Scientist: The target is a DNA gyrase/topoisomerase IV subunit A-like protein from an unclassified Rathayibacter.

Target sequence: MNDDEERHNLVALTEILNGYIRAIENPEKLFQVCANVSGGRDDERAAVAAAFEVSDVVANAILDLQVRRFTPRSIEQMRNELADYNRRLAELNRP

Starting minibinder: MTDKEAIKLSKELLDQIDAILNELESLINELEKKDDEKSKKKFDQFEEIYDKLWNMKLKALAAVQIGNFKKAVKIAAKAVKKAKKEVKEVKGQ

The two are predicted to dock like this:
């Protein structure tokens, strides 16, 4: 794996974690969006994607979160992982 | 395997990962109620399996986000196989 491929992979990881954190820190918004959706699974994904401004992949991942991920301990774990990925991205961008 | 097949299979495998994570959550919750040393050991083992599986799910999702569905299938299939084996091993204790 070259530096461009690892950079691309780390960017994808950070996008997913940021999407998770955005949703988990706004549980009322998430549940309101879900409660007001009409239709099937594609409509559910589209509503979450629009509400949180995330990709379809991340929207679907948000919809599949276990409830225990909404705890402060889990949010802290996700922020620690995000910090690690950001540190690794900074290492790859160093001249 | 075609890209269309890989897309469908990656989704199915990610659903299986979520099913195993839900099973692990139930097992962990039941063991948390018990105070004996055997139950405490199993609790720790299931928590370790949960954390590893969740991290493998994240990597599979990153592959999907990039559009590399064959990589996502590889990661997710390995995650499912490993998690099922380890859960079975802990249950057999």
């Amino acid at each position: 794996m070259n530096d461009d491929e690892e950079r691309h992979n780390l960017v994808a990881l950070t996008e997913i974690l940021n999407g998770y954190i955005r949703a988990i820190e706004n549980p009322e918004k998430l549940f309101q969006v879900c409660a007001n959706v009409s239709g099937g699974r594609d409509d559910e994904r589209a509503a979450v994607a629009a509400a949180f401004e995330v990709s379809d992949v991340v929207a679907n991942a948000i919809l599949d979160l276990q409830v225990r991920r909404f705890t402060p301990r889990s949010i802290e774990q996700m922020r620690n992982e995000l910090a690690d990925y950001n540190r690794r991205l900074a290492e790859l961008n160093r001249p | 395997m075609t890209d269309k097949e890989a897309i469908k299979l990656s989704k199915e495998l990610l659903d299986q990962i979520d099913a195993i994570l839900n099973e692990l959550e139930s097992l962990i919750n039941e063991l948390e109620k018990k105070d004996d040393e055997k139950s405490k050991k199993k609790f720790d083992q299931f928590e370790e399996i949960y954390d590893k599986l969740w991290n493998m799910k994240l990597k599979a999702l990153a592959a999907v986000q990039i559009g590399n569905f064959k990589k996502a299938v590889k990661i997710a299939a390995k995650a499912v196989k490993k998690a099922k084996k380890e859960v079975k091993e802990v249950k057999g204790q």

All structures and binding outcomes here are computed predictions, not measurements.

The first variant changes W to T at position 54 and A to V at 62. Binder W54 rests against target Y20, R69 and M78, and binder A62 against target A12 and L13. How would you describe the impact on binding?

Colleague: Strongly negative, the prediction says. No reliable pose emerges. Losing the large ring may matter, but the changes cannot be separated.

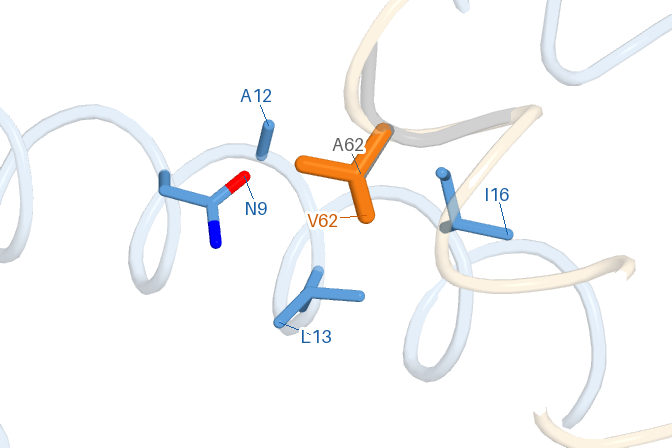
A to V at 62, overlaid on the baseline pose near target A12 and L13, with old side chain gray, new orange and target residues blue. These views use one predicted model apiece and draw its polar contacts as dashes; some don't hold up in repeat predictions, and the text doesn't count them.

Scientist: Binder I66 touches target H8, N9 and A12. After I to E at 66 and W to Q at 54, is binding more or less avid?

Colleague: Less avid, as modelled. Binder Q54 hydrogen-bonds to target Q66 and R69, and binder E66 to target N9. That probably cannot replace the lost packing against target Y20, M78 and A12.

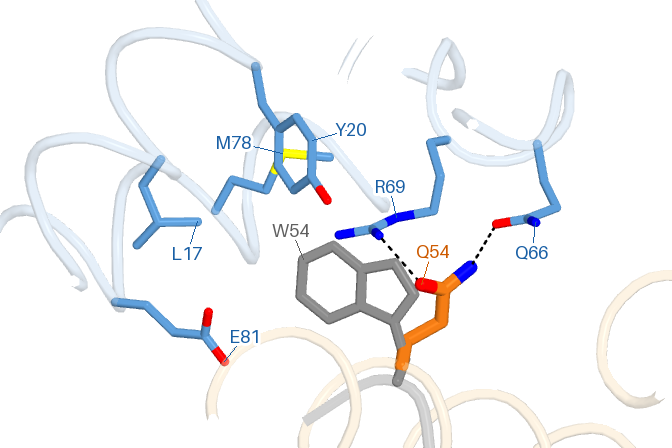
W to Q at 54, with target Y20, Q66, R69 and M78.

Scientist: Binder L61 meets target A61, and binder V64 meets target V57. Do L to F at 61 and V to M at 64 make a better binder?

Colleague: No, a worse one is predicted. The phenylalanine also reaches target I16 and D64, but the methionine only grazes V57, and binder L58 loses target Y85. The bulk may disturb the helix's seating.

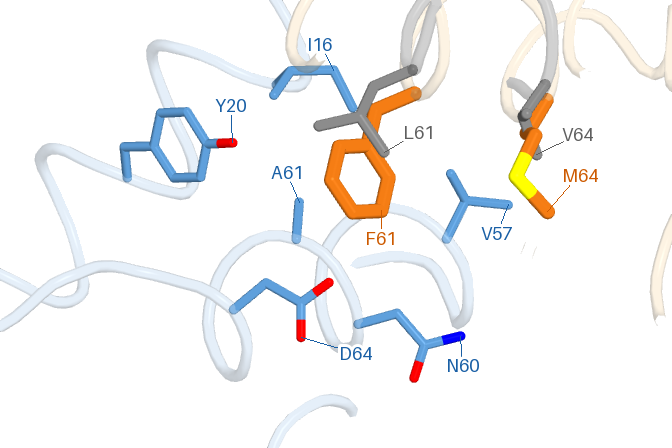
L to F at 61 and V to M at 64, with target I16, V57, A61 and D64.

Scientist: What is the impact of W to Q at 54 with I to H at 66, replacing those packing residues again?

Colleague: Very negative in the prediction, with no dependable pose. Histidine seems to suit position 66 even less than glutamate alongside Q54, though no contacts show why.

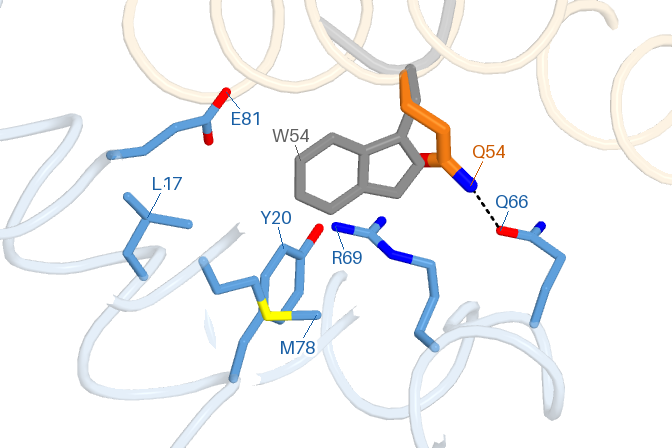
W to Q at 54, beside target Y20, R69 and M78.

Scientist: Binder N55 only brushes target E81. After N to S at 55 and I to G at 66, does it bind more or less avidly?

Colleague: Far less avidly, by prediction, and its placement is uncertain. Glycine removes the side chain covering target H8, N9 and A12, and may loosen the helix.

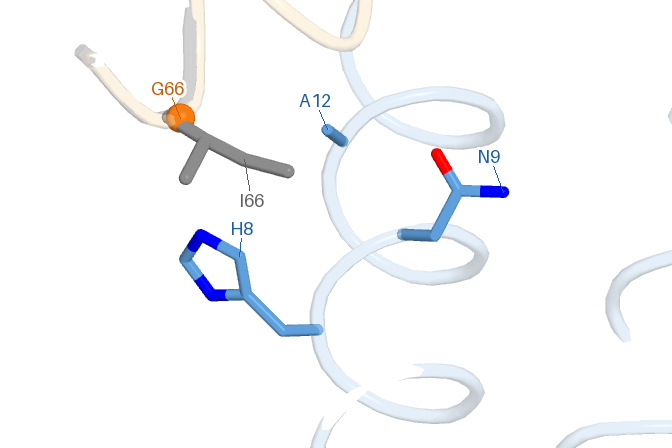
I to G at 66, with target H8, N9 and A12.

Scientist: Binder E25 lies against target R68, and binder L61 against target A61. Do E to Y at 25 and L to D at 61 improve the binder?

Colleague: No, predicted binding weakens. The tyrosine meets target Q66, while the aspartate hardly reaches target I16, Y20, V57 and A61. A charge probably suits that nonpolar patch poorly.

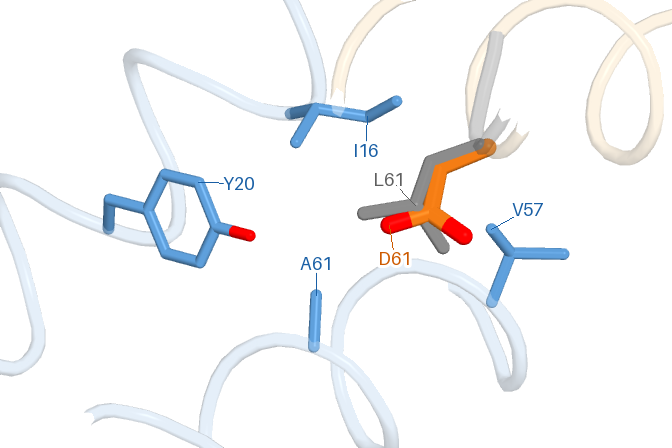
L to D at 61, with target I16, Y20, V57 and A61.

Scientist: Binder L21 contacts target Q66. How would you describe L to S at 21, with A to M at 62 beside target A12 and L13?

Colleague: The predicted effect is negligible, so the start remains the baseline. The serine barely reaches target Q66, but the methionine meets target N9 and L13, and binder K59 gains L13. Gains may offset losses.

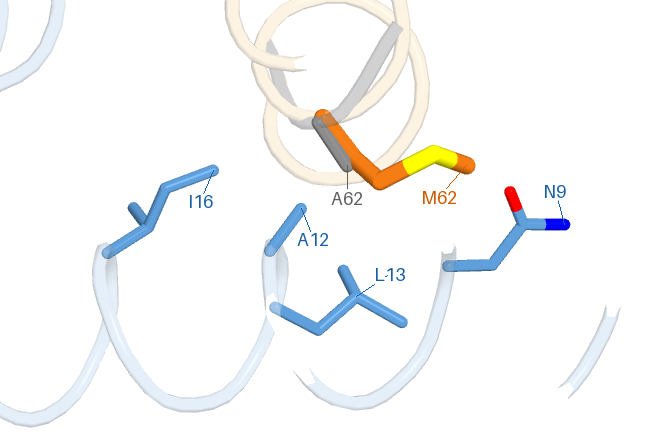
A to M at 62, with target N9, A12 and L13.

Scientist: Binder Y50 leans on target R68, and binder W54 on target Y20, R69 and M78. After Y to F at 50 and W to F at 54, is binding more or less avid?

Colleague: Much more avid, as computed, and this becomes the baseline. F50 touches target Q66, R68 and R69, while F54 keeps the tryptophan's partners and adds target L65. Binder E47 and D51 gain salt bridges to target R68 and R69, respectively. The smaller rings may seat the helix better, though neither earns the credit alone.

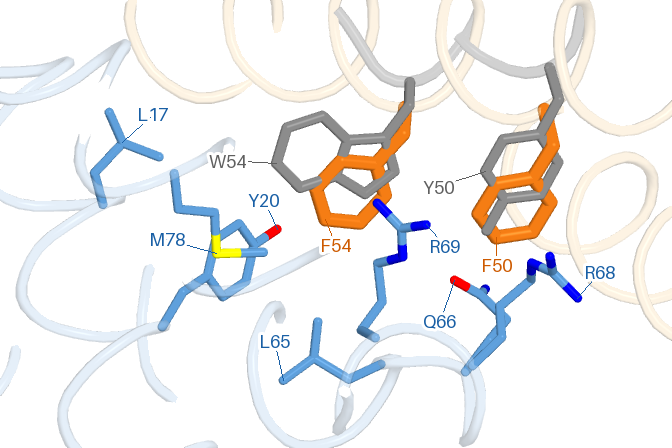
Y to F at 50 and W to F at 54, with target Y20, L65, R68 and R69.

Scientist: Binder E25 now touches target Q66 and hydrogen-bonds to the backbone of target V67. Do E to L at 25 and F to V at 50 make a better binder?

Colleague: No, a worse one is expected. The leucine meets target Q66 and R68 but cannot make that hydrogen bond. The valine scarcely reaches target R69, which loses its bridge to binder D51. Either change could be responsible.

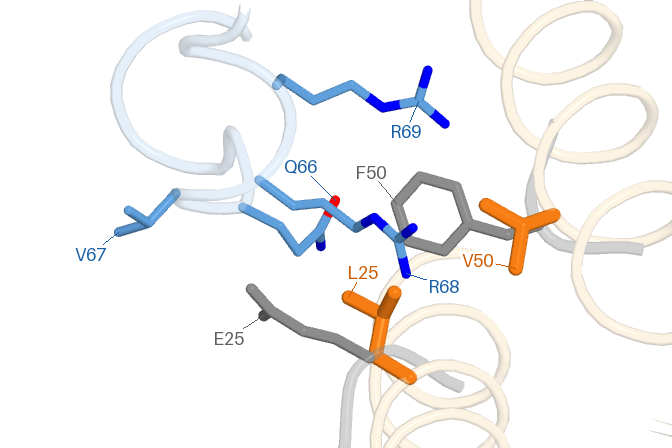
E to L at 25 and F to V at 50, with target Q66 through R69.

Scientist: Binder D51 pairs with target R69 and R73, and binder A62 adjoins target A12 and L13. What is the impact of D to Y at 51 and A to L at 62?

Colleague: Severely negative, by prediction, with no trustworthy pose. Tyrosine cannot form those salt bridges, and branched leucine may fit less easily than flexible methionine.

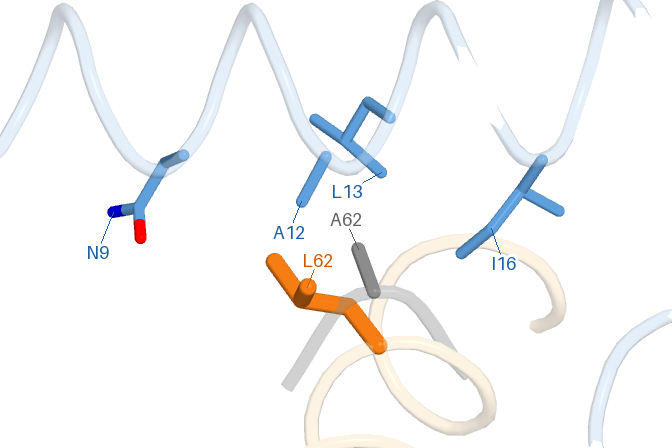
A to L at 62, with target A12, L13 and I16.

Scientist: Binder I28 touches target R68. After I to Y at 28 and A to S at 62, does it bind more or less avidly?

Colleague: Less avidly, the prediction suggests. Both positions keep their partners, while binder E47 switches from target R68 to R73. The contacts don't clearly explain the decline.

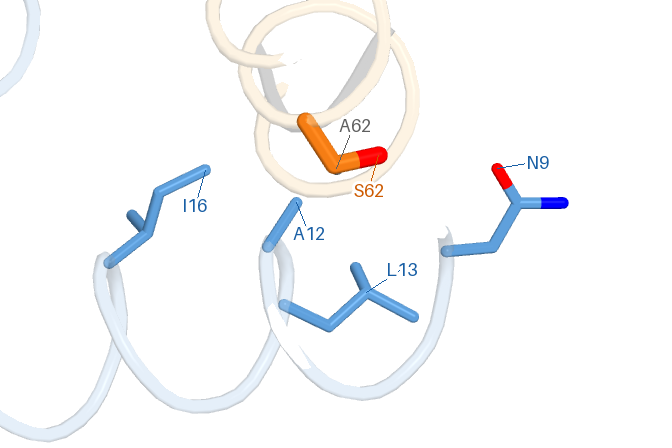
A to S at 62, with target A12 and L13.

Scientist: In this baseline, L21 meets target Q66, and L61 only skims target I16, Y20, V57 and A61. How does L to Q at both positions affect binding?

Colleague: Very negatively, as modelled, leaving no convincing pose. Even lightly touching leucines may provide nonpolar cover that glutamines cannot.

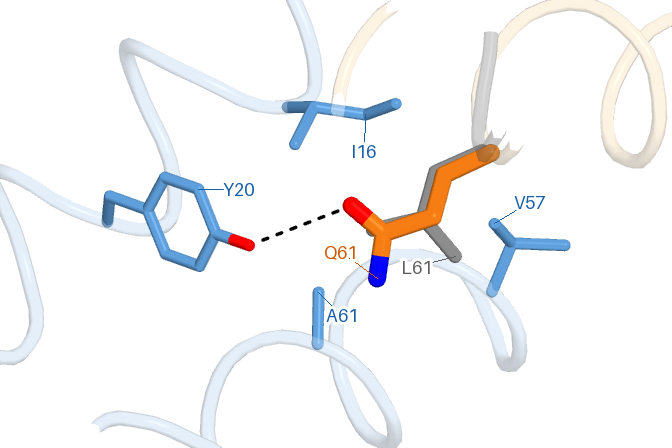
L to Q at 61, with target I16, Y20, V57 and A61.

Scientist: Binder L58 nestles against target L13, I16 and L17. Binder Q65 touches target A12 and hydrogen-bonds to target E15 and S55. Do L to G at 58 and Q to V at 65 improve things?

Colleague: No, predicted binding is far worse. The glycine makes little contact, and the valine meets target A12, I16 and V57 without hydrogen bonds. Salt bridges to target R68 and R69 also disappear. Vacating the hydrophobic patch is probably costly.

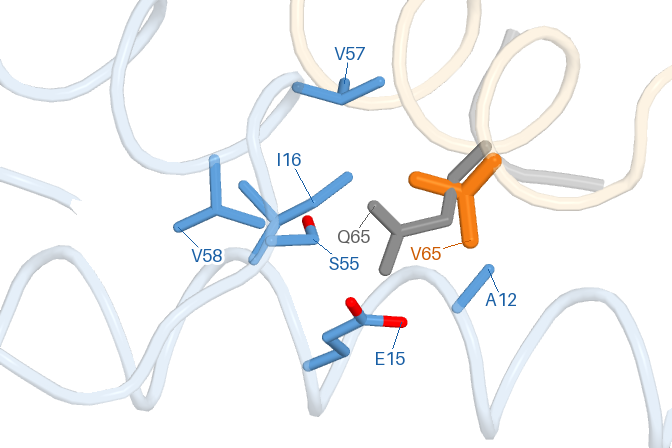
Q to V at 65, with target A12, E15, S55 and V57.

Scientist: With that same Q to V at 65, plus L to I at the lightly touching position 61, is binding more or less avid?

Colleague: Less avid, by computation. The isoleucine contacts target I16, and the valine packs as before. Losing the glutamine's hydrogen bonds plausibly hurts both variants.

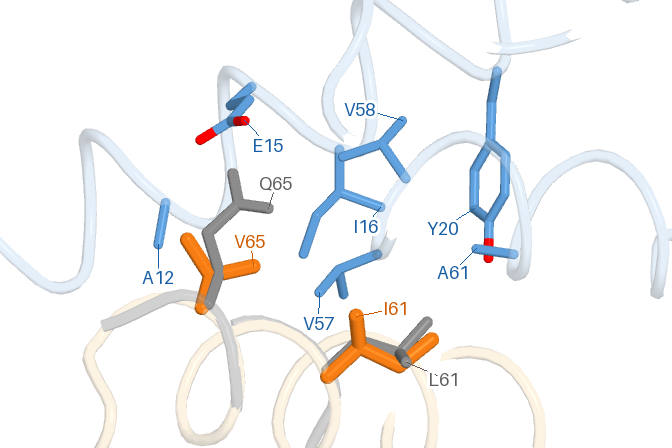
Q to V at 65 and L to I at 61, with target E15, I16 and V57.

Scientist: Binder L21 and F50 share target Q66, and F50 also meets target R68 and R69. Do L to F at 21 and F to L at 50 make a better binder?

Colleague: No, a worse one, as predicted. F21 keeps target Q66, but L50 retains only R68, and binder N22 loses its hydrogen bond to Q66. Position 50 seems to prefer a ring's broad surface.

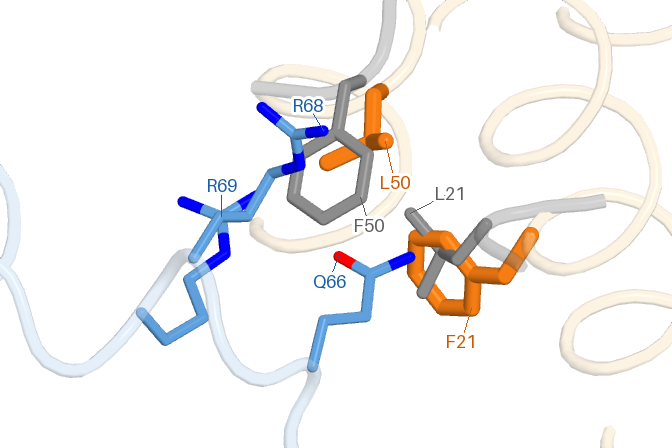
L to F at 21 and F to L at 50, with target Q66, R68 and R69.

Scientist: Binder D18 sits against the like-charged target D64, and binder I28 against target R68. What is the impact of D to N at 18 and I to L at 28?

Colleague: Positive, according to the prediction, and both changes are kept. The asparagine hydrogen-bonds to target D64, and the leucine still meets R68, although binder E47 loses its bridge there. Relieving charge repulsion is a plausible reason, but neither change is isolated.

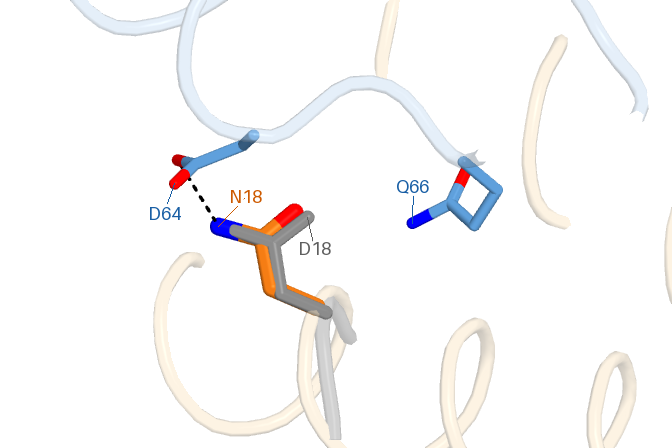
D to N at 18, with target D64 and Q66.

Scientist: Which design is best overall?

Colleague: That one, with N18, L28, F50 and F54. It is predicted to bind far better than the start.

Its sequence: MTDKEAIKLSKELLDQINAILNELESLLNELEKKDDEKSKKKFDQFEEIFDKLFNMKLKALAAVQIGNFKKAVKIAAKAVKKAKKEVKEVKGQ

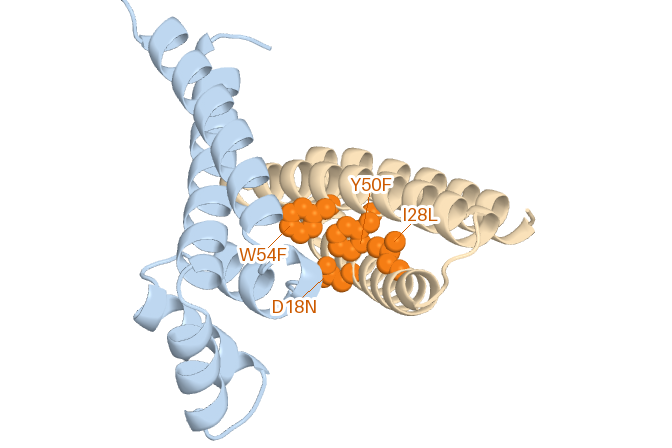
The final complex, with target pale blue, binder pale orange and side chains differing from the start as orange spheres.

Scientist: What does this target want from a binder?

Colleague: The predictions favor a largely nonpolar face on the binder's second helix: phenylalanine at 50 against target Q66 and R69, phenylalanine at 54 against target Y20, L65 and M78, leucines at 58 and 61, alanine at 62, valine at 64 and isoleucine at 66. Around it, they favor matched polar groups: neutral N18 facing target D64, E25 for the target's V67 backbone, and Q65 for target E15 and S55.

They disfavor glycine at 58 or 66, polar replacements at 54, 61 or 66, losing the ring at 50, and possibly branched side chains at 62 or losing the acid at 51. Because the changes come in pairs, these preferences for single positions remain inferences.